# Fitting a nanobody to a DUF6957 domain

A methionine on a helix near the end of the chain is the landmark of this site on a DUF6957 domain-containing protein from an unclassified Pseudomonas. Its flexible, nonpolar side chain meets the starting nanobody's CDR2, while target loops bearing arginine, threonine and asparagine face CDR1 and CDR3.

Target sequence: MEELYAVTDLLYKGGSPMPSRDLTENEAIALAEGTKPHKPWCIVKNWIWVDLEVSLEAQEAIQKTGYSPVMMYAHYVINDSKGRFNRGDWVRSTPLLTFAEQCLFETRNTIYVLTGEGTRKNAKPSTLMKIF

Starting nanobody: EVQLVESGGGLVQTGGSLRLSCTASGSISDIESMGWYRQVPGTQYELVAGILGGIYPFYEDSVKGRFTISRDNAKNTLYLQMNSLKPEDTGMYYCAGYDSVTGLDSWGQGTQVTVSS

Co-folded model of the target and the binder:
């Protein structure tokens, strides 16, 4: 019961508005490919920036590796360069490496291009790992 | 797709230890989010411990200080060291991971852990 409420709250409730870019699909592709031409990209909308609720020790461990304690969930995939996801699928990222251009959410294996309106929330890593 | 196989379960007395292994059929370096889940009788799957980004461990409160998750990319294996075991730790333990290159989730078939009084 409490687990279900945490996931539902993350996905559907609250959150602070976050600065966003209005990009067409073609503009998003061009930006991602211009940044790292061989890295997979995934264009999304209705996205959530998630600051991970982790201990100070955990934050230090994550940051020593070059990552931020941040992940992203998006309700709607517009286009995935490798066909991993269909249009309309949801997607959850892995930890953030680099955020650039107000929209390029780069993880180890993917650049997520955050288009349109999004929100910012806090959640435990366990909440994100319960989304199936 | 990557196949995950758990091992290391068994019967142990309260206070004992077990080490679970989850071996992948291929490289786990791109399986960035991995975790151990357990199914306790009468409940749904419970996340026990996970590794974010392949390197950062986190734990549910009920196992903090007793369980340690770790990962060896060279052996394509995820581990769960379980110490100070209690009867309430009894259950079927599953390894699961998300492969960010393929976008696919994988689950093992599980390994039974039974902790006797």
């Amino acid at each position: 019961m409490e687990e279900l409420y945490a996931v539902t709250d993350l996905l559907y409730k609250g959150g602070s508005p976050m600065p966003s870019r209005d990009l067409t699909e073609n503009e998003a592709i061009a930006l991602a490919e211009g940044t790292k031409p061989h890295k997979p990209w995934c264009i999304v909308k209705n996205w959530i920036w998630v600051d991970l609720e982790v201990s100070l020790e955990a934050q230090e461990a994550i940051q020593k590796t070059g990552y931020s304690p941040v992940m992203m969930y998006a309700h709607y995939v517009i286009n995935d360069s490798k066909g991993r996801f269909n249009r309309g699928d949801w997607v959850r990222s892995t930890p953030l490496l680099t955020f650039a251009e107000q929209c390029l959410f780069e993880t180890r294996n993917t650049i997520y291009v955050l288009t349109g309106e999004g929100t910012r929330k806090n959640a435990k890593p366990s909440t994100l790992m319960k989304i199936f | 797709e990557v196949q995950l196989v758990e091992s290391g379960g068994g019967l142990v007395q309260t206070g004992g230890s077990l080490r679970l292994s989850c071996t992948a059929s291929g490289s786990i370096s791109d399986i960035e989010s991995m975790g151990w889940y357990r199914q306790v009788p009468g409940t749904q799957y419970e996340l026990v411990a996970g590794i974010l980004g392949g390197i950062y461990p986190f734990y549910e409160d009920s196992v903090k200080g007793r369980f340690t998750i770790s990962r060896d990319n060279a052996k394509n294996t995820l581990y769960l060291q379980m110490n100070s075991l209690k009867p309430e730790d009894t259950g079927m333990y599953y390894c699961a991971g998300y492969d960010s290159v393929t976008g696919l989730d994988s689950w093992g078939q599980g390994t039974q852990v039974t902790v006797s009084s």

Every structure here is a prediction, and every statement about binding is inferred from those structures rather than measured. Numbering runs sequentially along each chain and follows no antibody scheme. All edits are in the binder. Each mutant is built on and compared with the current lead, initially the starting nanobody.

## 1. Y56F, S100A and T102A

With Y56F, S100A and T102A, predicted binding is weaker. In the lead, Tyr56 rests on target Val54, Ala58 and Ile62, Ser100 hydrogen-bonds to target Arg84 and Asn109, and Thr102 grazes Arg84. Each edit removes a hydroxyl, but the mutant cannot be placed reliably, so the cause is unresolved.

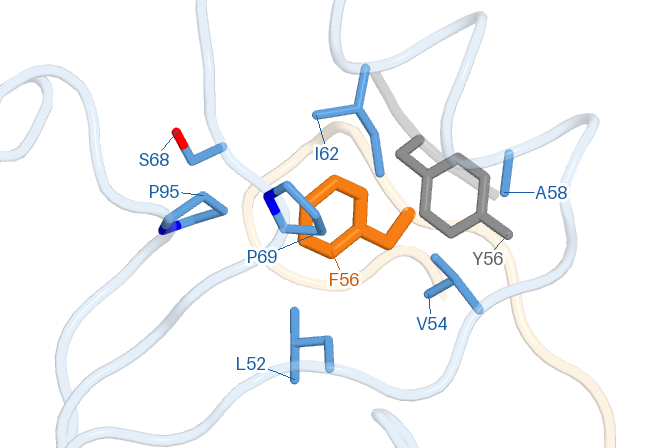
Y56F near target Val54, Ala58 and Ile62, with the old side chain gray, the new one orange and target residues blue. Dashes in these pictures mark polar contacts in a single prediction; the description keeps to bonds found in a majority of the models.

## 2. E32D and Y56V

The pair E32D and Y56V gives a predicted loss. The shorter Asp32 trades hydrogen bonds with target Thr94 and Asn109 for a salt bridge to Arg108. Val56 keeps target Ala58 and Ile62 but no longer reaches Val54. Either shortening could be responsible.

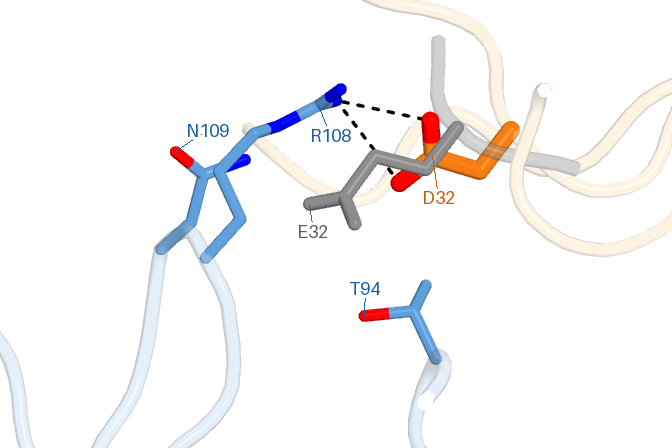
E32D beside target Thr94, Arg108 and Asn109.

## 3. S29T, F58L and S100K

A mutant carrying S29T, F58L and S100K is expected to be a much weaker binder. The lead's Ser29 backbone bonds to target Arg108, Phe58 covers target Pro125, Ser126 and Met129, and Ser100 bonds near target Arg84. Losing the ring or adding a positive charge near arginine might hurt, but no dependable pose emerges to tell.

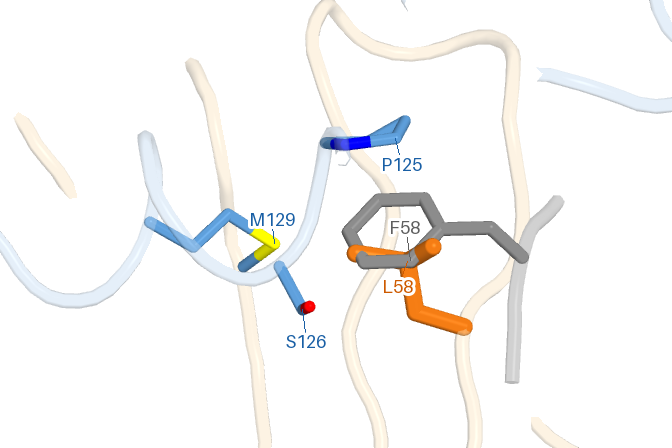
F58L beside target Pro125, Ser126 and Met129.

## 4. S29D, I55V and Y56V

For S29D, I55V and Y56V together, the predicted effect is positive. Asp29 only brushes target Arg108, losing a backbone hydrogen bond, though its charge is complementary. Val55 adds target Ile62 to its contact with Thr65, and Val56 retains just Ile62. Compact branched side chains may suit this helix, but no edit is isolated. All three enter the current lead.

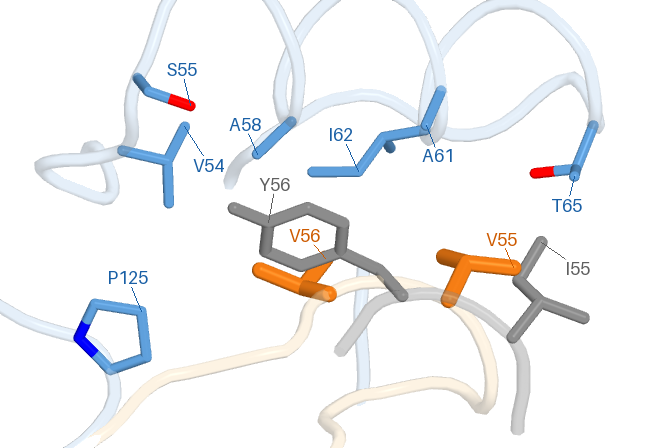
I55V and Y56V near target Ala58, Ile62 and Thr65.

## 5. G103A

Predicted affinity is lower with G103A. Gly103 skims target Arg84 and Phe85, whereas alanine finds no steady partner. Hydrogen bonds from binder Asp30 to target Asn109 and from binder Ser100 to target Arg84 disappear. The methyl may shift the fit without offering any packing in return.

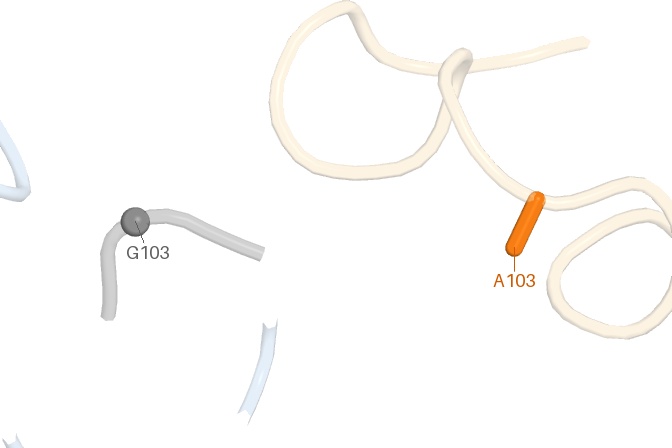
G103A, with the old binder laid onto the new pose and no target residue close enough to draw.

## 6. T102L and G103Y

Combining T102L and G103Y brings a large predicted loss. The old residues lie lightly against the target's Arg84 loop, and neither bulky replacement holds a contact. Distant interactions also go, including the hydrogen bond from binder Tyr37 to the backbone of target Met129, which suggests that the whole nanobody sits differently.

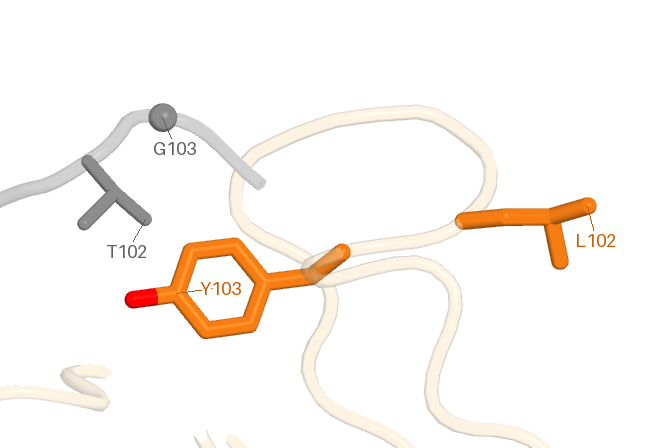
T102L and G103Y, with the old binder laid onto the new pose and no target residue near enough to show.

## 7. E32F and G54D

E32F with G54D is expected to make a weaker binder. Phe32 packs against target Thr94 and Pro95 but cannot form glutamate's hydrogen bond to Thr94, and it leaves Arg108. Position 54 has no steady partner before or after. New polar links from CDR3 to target Arg92 apparently do not compensate.

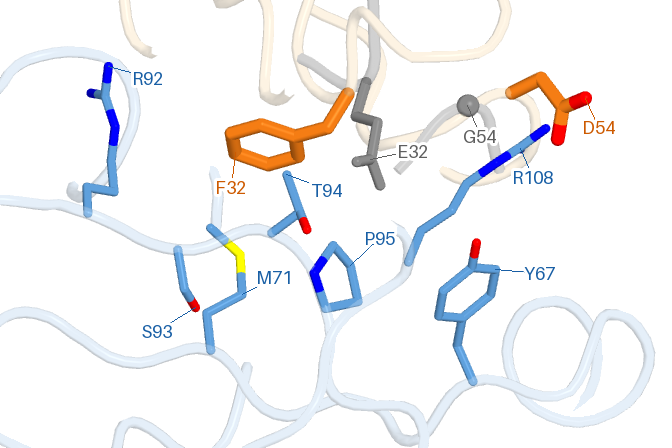
E32F and G54D, with target Thr94, Pro95 and Arg108.

## 8. F58H

With F58H alone, predicted binding is much weaker. Phenylalanine spans target Pro125, Ser126 and Met129, while histidine keeps only Ser126. The smaller, more polar ring is probably a poor match for the hydrocarbon surfaces of proline and methionine, even though binder Leu47 now reaches Met129.

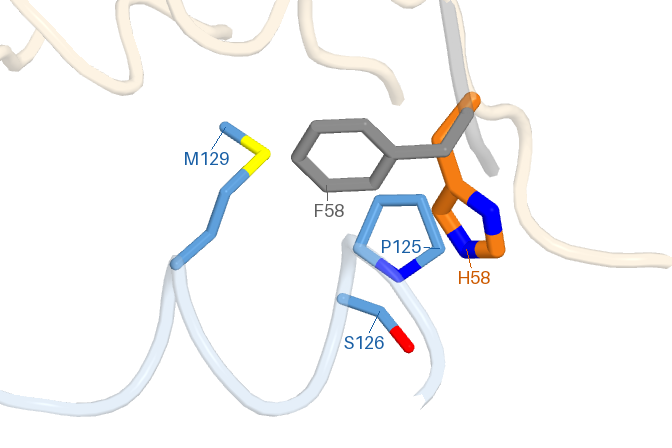
F58H next to target Pro125, Ser126 and Met129.

## 9. E32D

On its own, E32D has a strongly negative predicted effect. Aspartate again gains a salt bridge to target Arg108 and loses the hydrogen bond to Thr94. Binder Asp30 also lets go of target Asn109. The charge is unchanged, so glutamate's extra methylene of reach seems to matter more than the new ion pair.

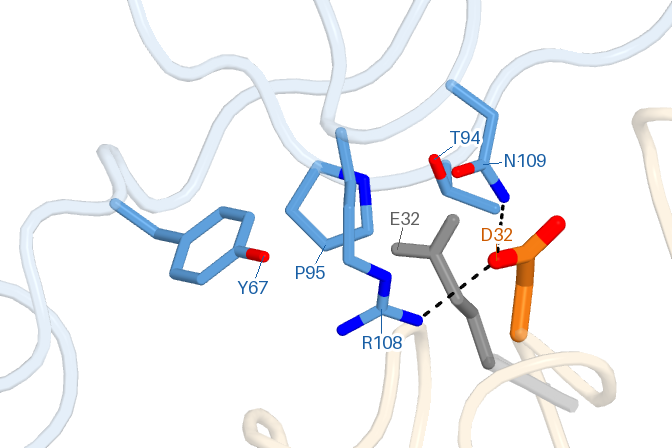
E32D among target Thr94, Arg108 and Asn109.

## 10. S33H and V55N

S33H and V55N together lower the predicted affinity. His33 packs on target Arg92 and Thr94, where serine made only glancing contact with Thr94 and Met129. Asn55, however, abandons valine's partners, target Ile62 and Thr65. A polar amide may fit that helix face poorly, although the histidine could share the blame.

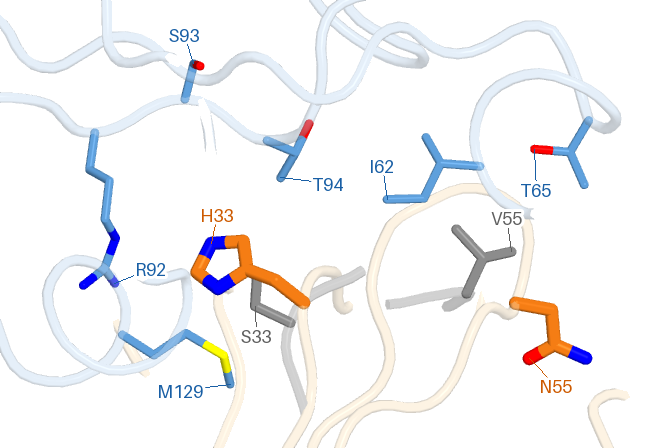
S33H and V55N, with target Ile62, Thr65, Arg92 and Thr94.

## 11. D29Y and Y98S

The predicted effect of D29Y and Y98S is negative. Tyr29 loses even aspartate's faint contact with target Arg108. Ser98 lacks the ring that lay on target Thr94 and merely grazes Arg92. Lost packing and lost charge are both plausible causes.

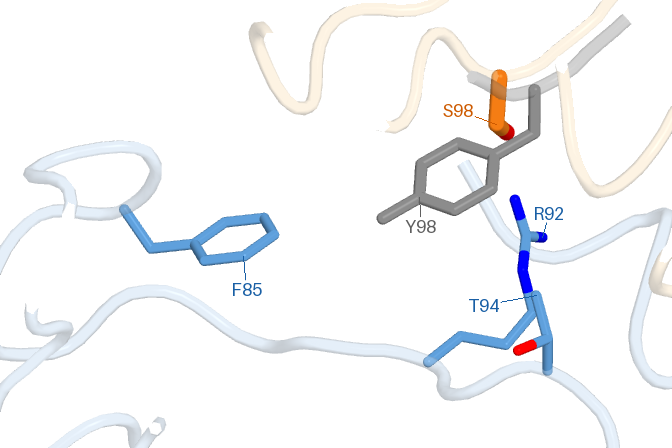
Y98S near target Phe85, Arg92 and Thr94.

## 12. G53L

G53L produces a large predicted gain. Glycine scarcely meets target Pro95, but leucine nestles among Ile62, Tyr67 and Pro95, apparently filling a vacant hydrophobic hollow. Its neighbor, binder Leu52, exchanges target Met71, Pro125 and Met129 for Pro95, while binder Leu47 picks up Met129. This mutant becomes the current lead.

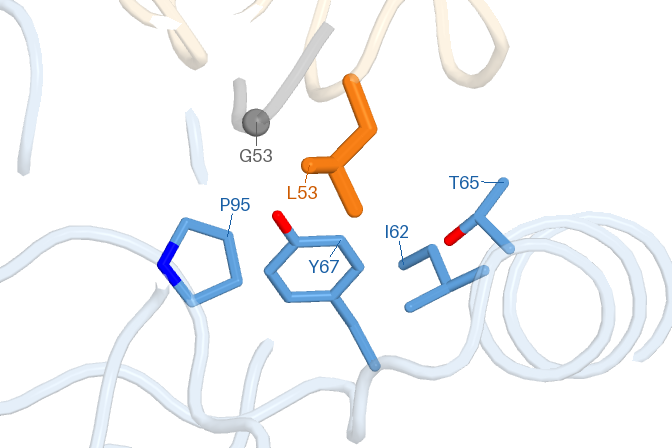
G53L among target Ile62, Tyr67 and Pro95.

## 13. E32D, V56I and S100D

Predicted affinity is far lower with E32D, V56I and S100D. Asp32 pairs with target Arg108 but leaves Thr94, and Ile56 keeps valine's partners. Asp100 swaps a hydrogen bond to target Asn109 for bonds to Thr94, Thr107, Thr110 and Tyr112. That network may not repay the cost of burying a charge, but E32D, already unfavorable alone, could explain the result.

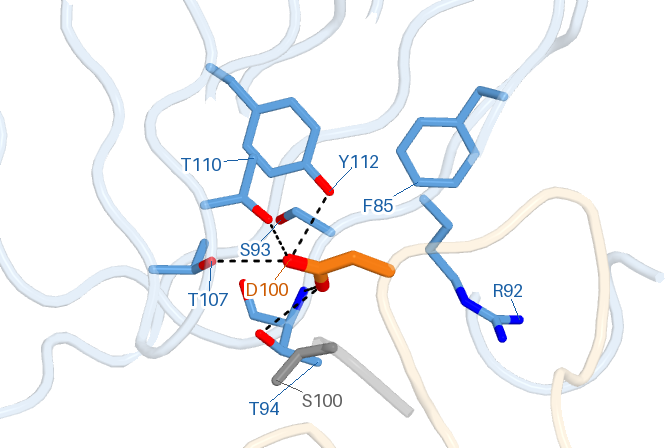
S100D near target Thr94, Thr107, Thr110 and Tyr112, with the old binder laid onto the new pose.

## 14. L53G and D105Q

With L53G and D105Q, the nanobody is expected to be a far weaker binder. Restoring glycine vacates the hollow between target Ile62, Tyr67 and Pro95. Gln105 turns a salt bridge with target Arg92 into a neutral hydrogen bond. Given mutant 12, the missing leucine is the likelier main cause.

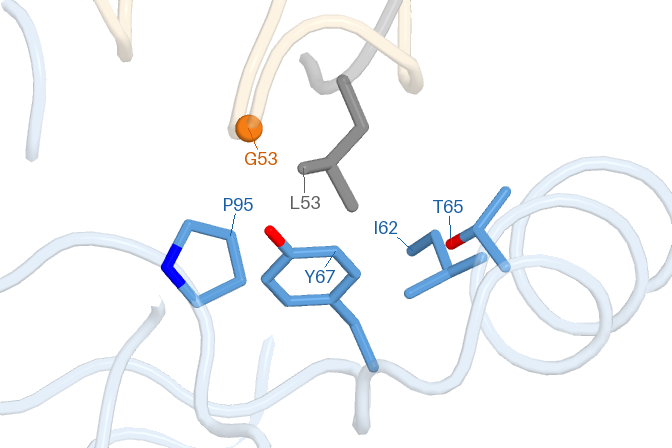
L53G beside target Ile62, Tyr67 and Pro95.

## 15. G103L and D105S

G103L and D105S yield a predicted gain. Leu103 packs against target Arg84, Phe85 and Tyr112, a patch that glycine hardly reached and that alanine and tyrosine failed to engage. Ser105 gives up the salt bridge to target Arg92, on which binder Tyr98 now packs. Leucine's length and flexibility may suit the patch, though the edits are not separated. Both join the current lead.

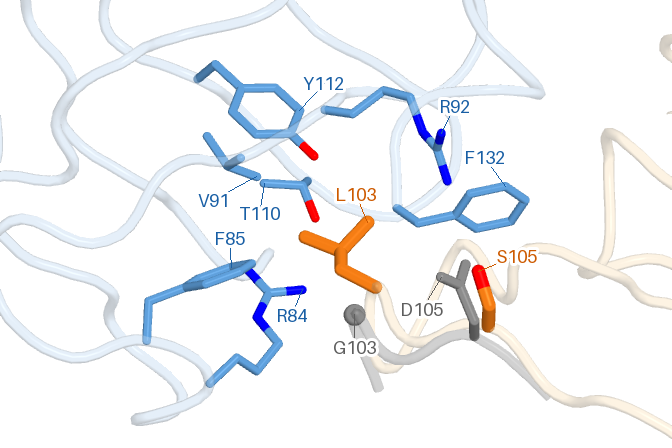
G103L and D105S, with target Arg84, Phe85, Arg92 and Tyr112.

## 16. F58V and L103P

Predicted binding is much weaker after F58V and L103P. Val58 retains target Pro125 and Ser126 but falls short of Met129. Pro103 keeps only target Phe85 of leucine's partners and constrains the loop backbone. Nonpolar coverage shrinks at both sites, and either could contribute.

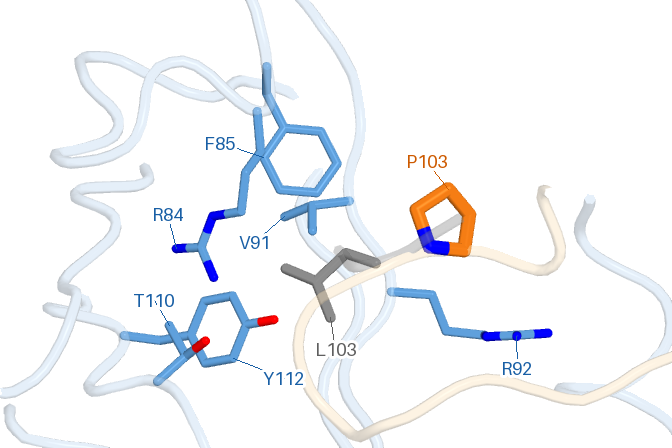
L103P near target Arg84, Phe85 and Tyr112.

## 17. V55L, F58W and L103D

The set V55L, F58W and L103D gives a large predicted loss. Leu55 keeps target Ala61 but loses Thr65. Trp58 hydrogen-bonds to target Ser126 and packs on Lys130, leaving Pro125 and Met129. Charged Asp103 holds none of leucine's contacts. Each edit gives up packing, so none can be singled out.

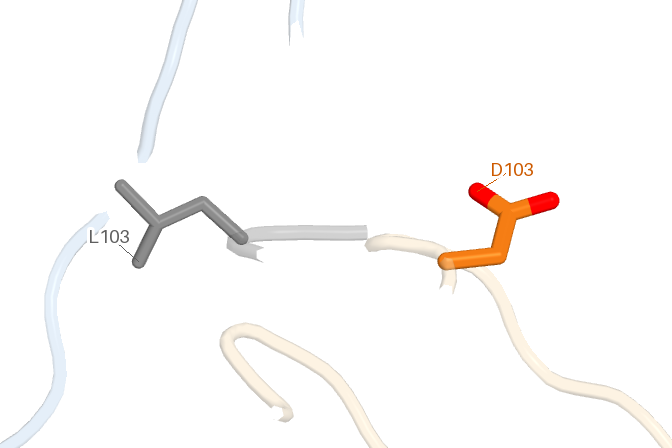
L103D, with the old binder laid onto the new pose and no target residue within drawing range.

## 18. L53Y and S100T

For L53Y with S100T, the predicted effect is strongly negative. Tyr53 keeps leucine's partners, adds target Leu52 and Ser68, and bonds to the backbone of Ser68 and Val70. Thr100 preserves serine's contacts. Yet binder Glu32 loses target Tyr67, and binder Asp30 loses target Asn109. The larger ring may displace CDR1, although threonine's role is untested alone.

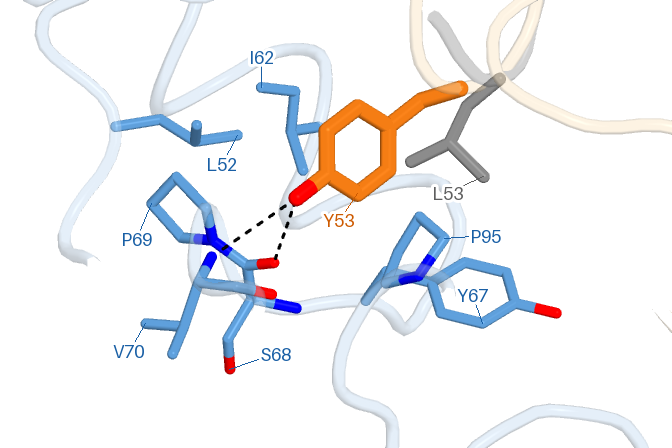
L53Y among target Ile62, Tyr67, Ser68, Val70 and Pro95.

## What the target asks of a binder

Mutant 15 is the best design overall, carrying S29D, G53L, I55V, Y56V, G103L and D105S. Its interface is modelled with confidence, and its predicted binding is much stronger than the starting nanobody's.

Final sequence: EVQLVESGGGLVQTGGSLRLSCTASGSIDDIESMGWYRQVPGTQYELVAGILLGVVPFYEDSVKGRFTISRDNAKNTLYLQMNSLKPEDTGMYYCAGYDSVTLLSSWGQGTQVTVSS

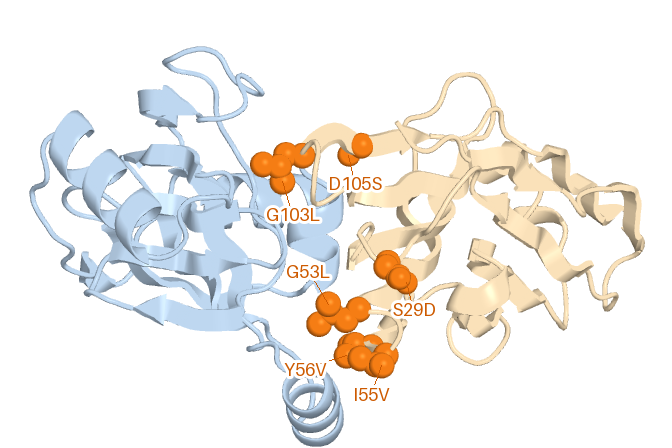
The final complex, with the target pale blue, the binder pale orange and side chains that differ from the start as orange spheres.

The clearest preferences come from single edits. The predictions favor leucine at binder position 53, between target Ile62, Tyr67 and Pro95; phenylalanine at 58, across target Pro125 and Met129; and glutamate at 32, long enough to hydrogen-bond to target Thr94. With less certainty, they favor leucine at 103 against target Phe85 and Tyr112, and valines at 55 and 56 along the target's Ile62 helix.

In the modelled complex, binder Asp30, Tyr98 and Ser100 add polar links to target Arg108, Arg92 and Asn109. The framework residues Tyr37, Leu47 and Trp107, never varied, cover the target's end from Ser126 to Phe132.

The predictions argue against shortening Glu32, replacing Phe58 and placing polar groups on the nonpolar patches. Extra hydrogen bonds and salt bridges repeatedly accompany predicted losses, so the favored design fills the hollows with moderately sized nonpolar side chains while keeping the existing polar contacts within reach.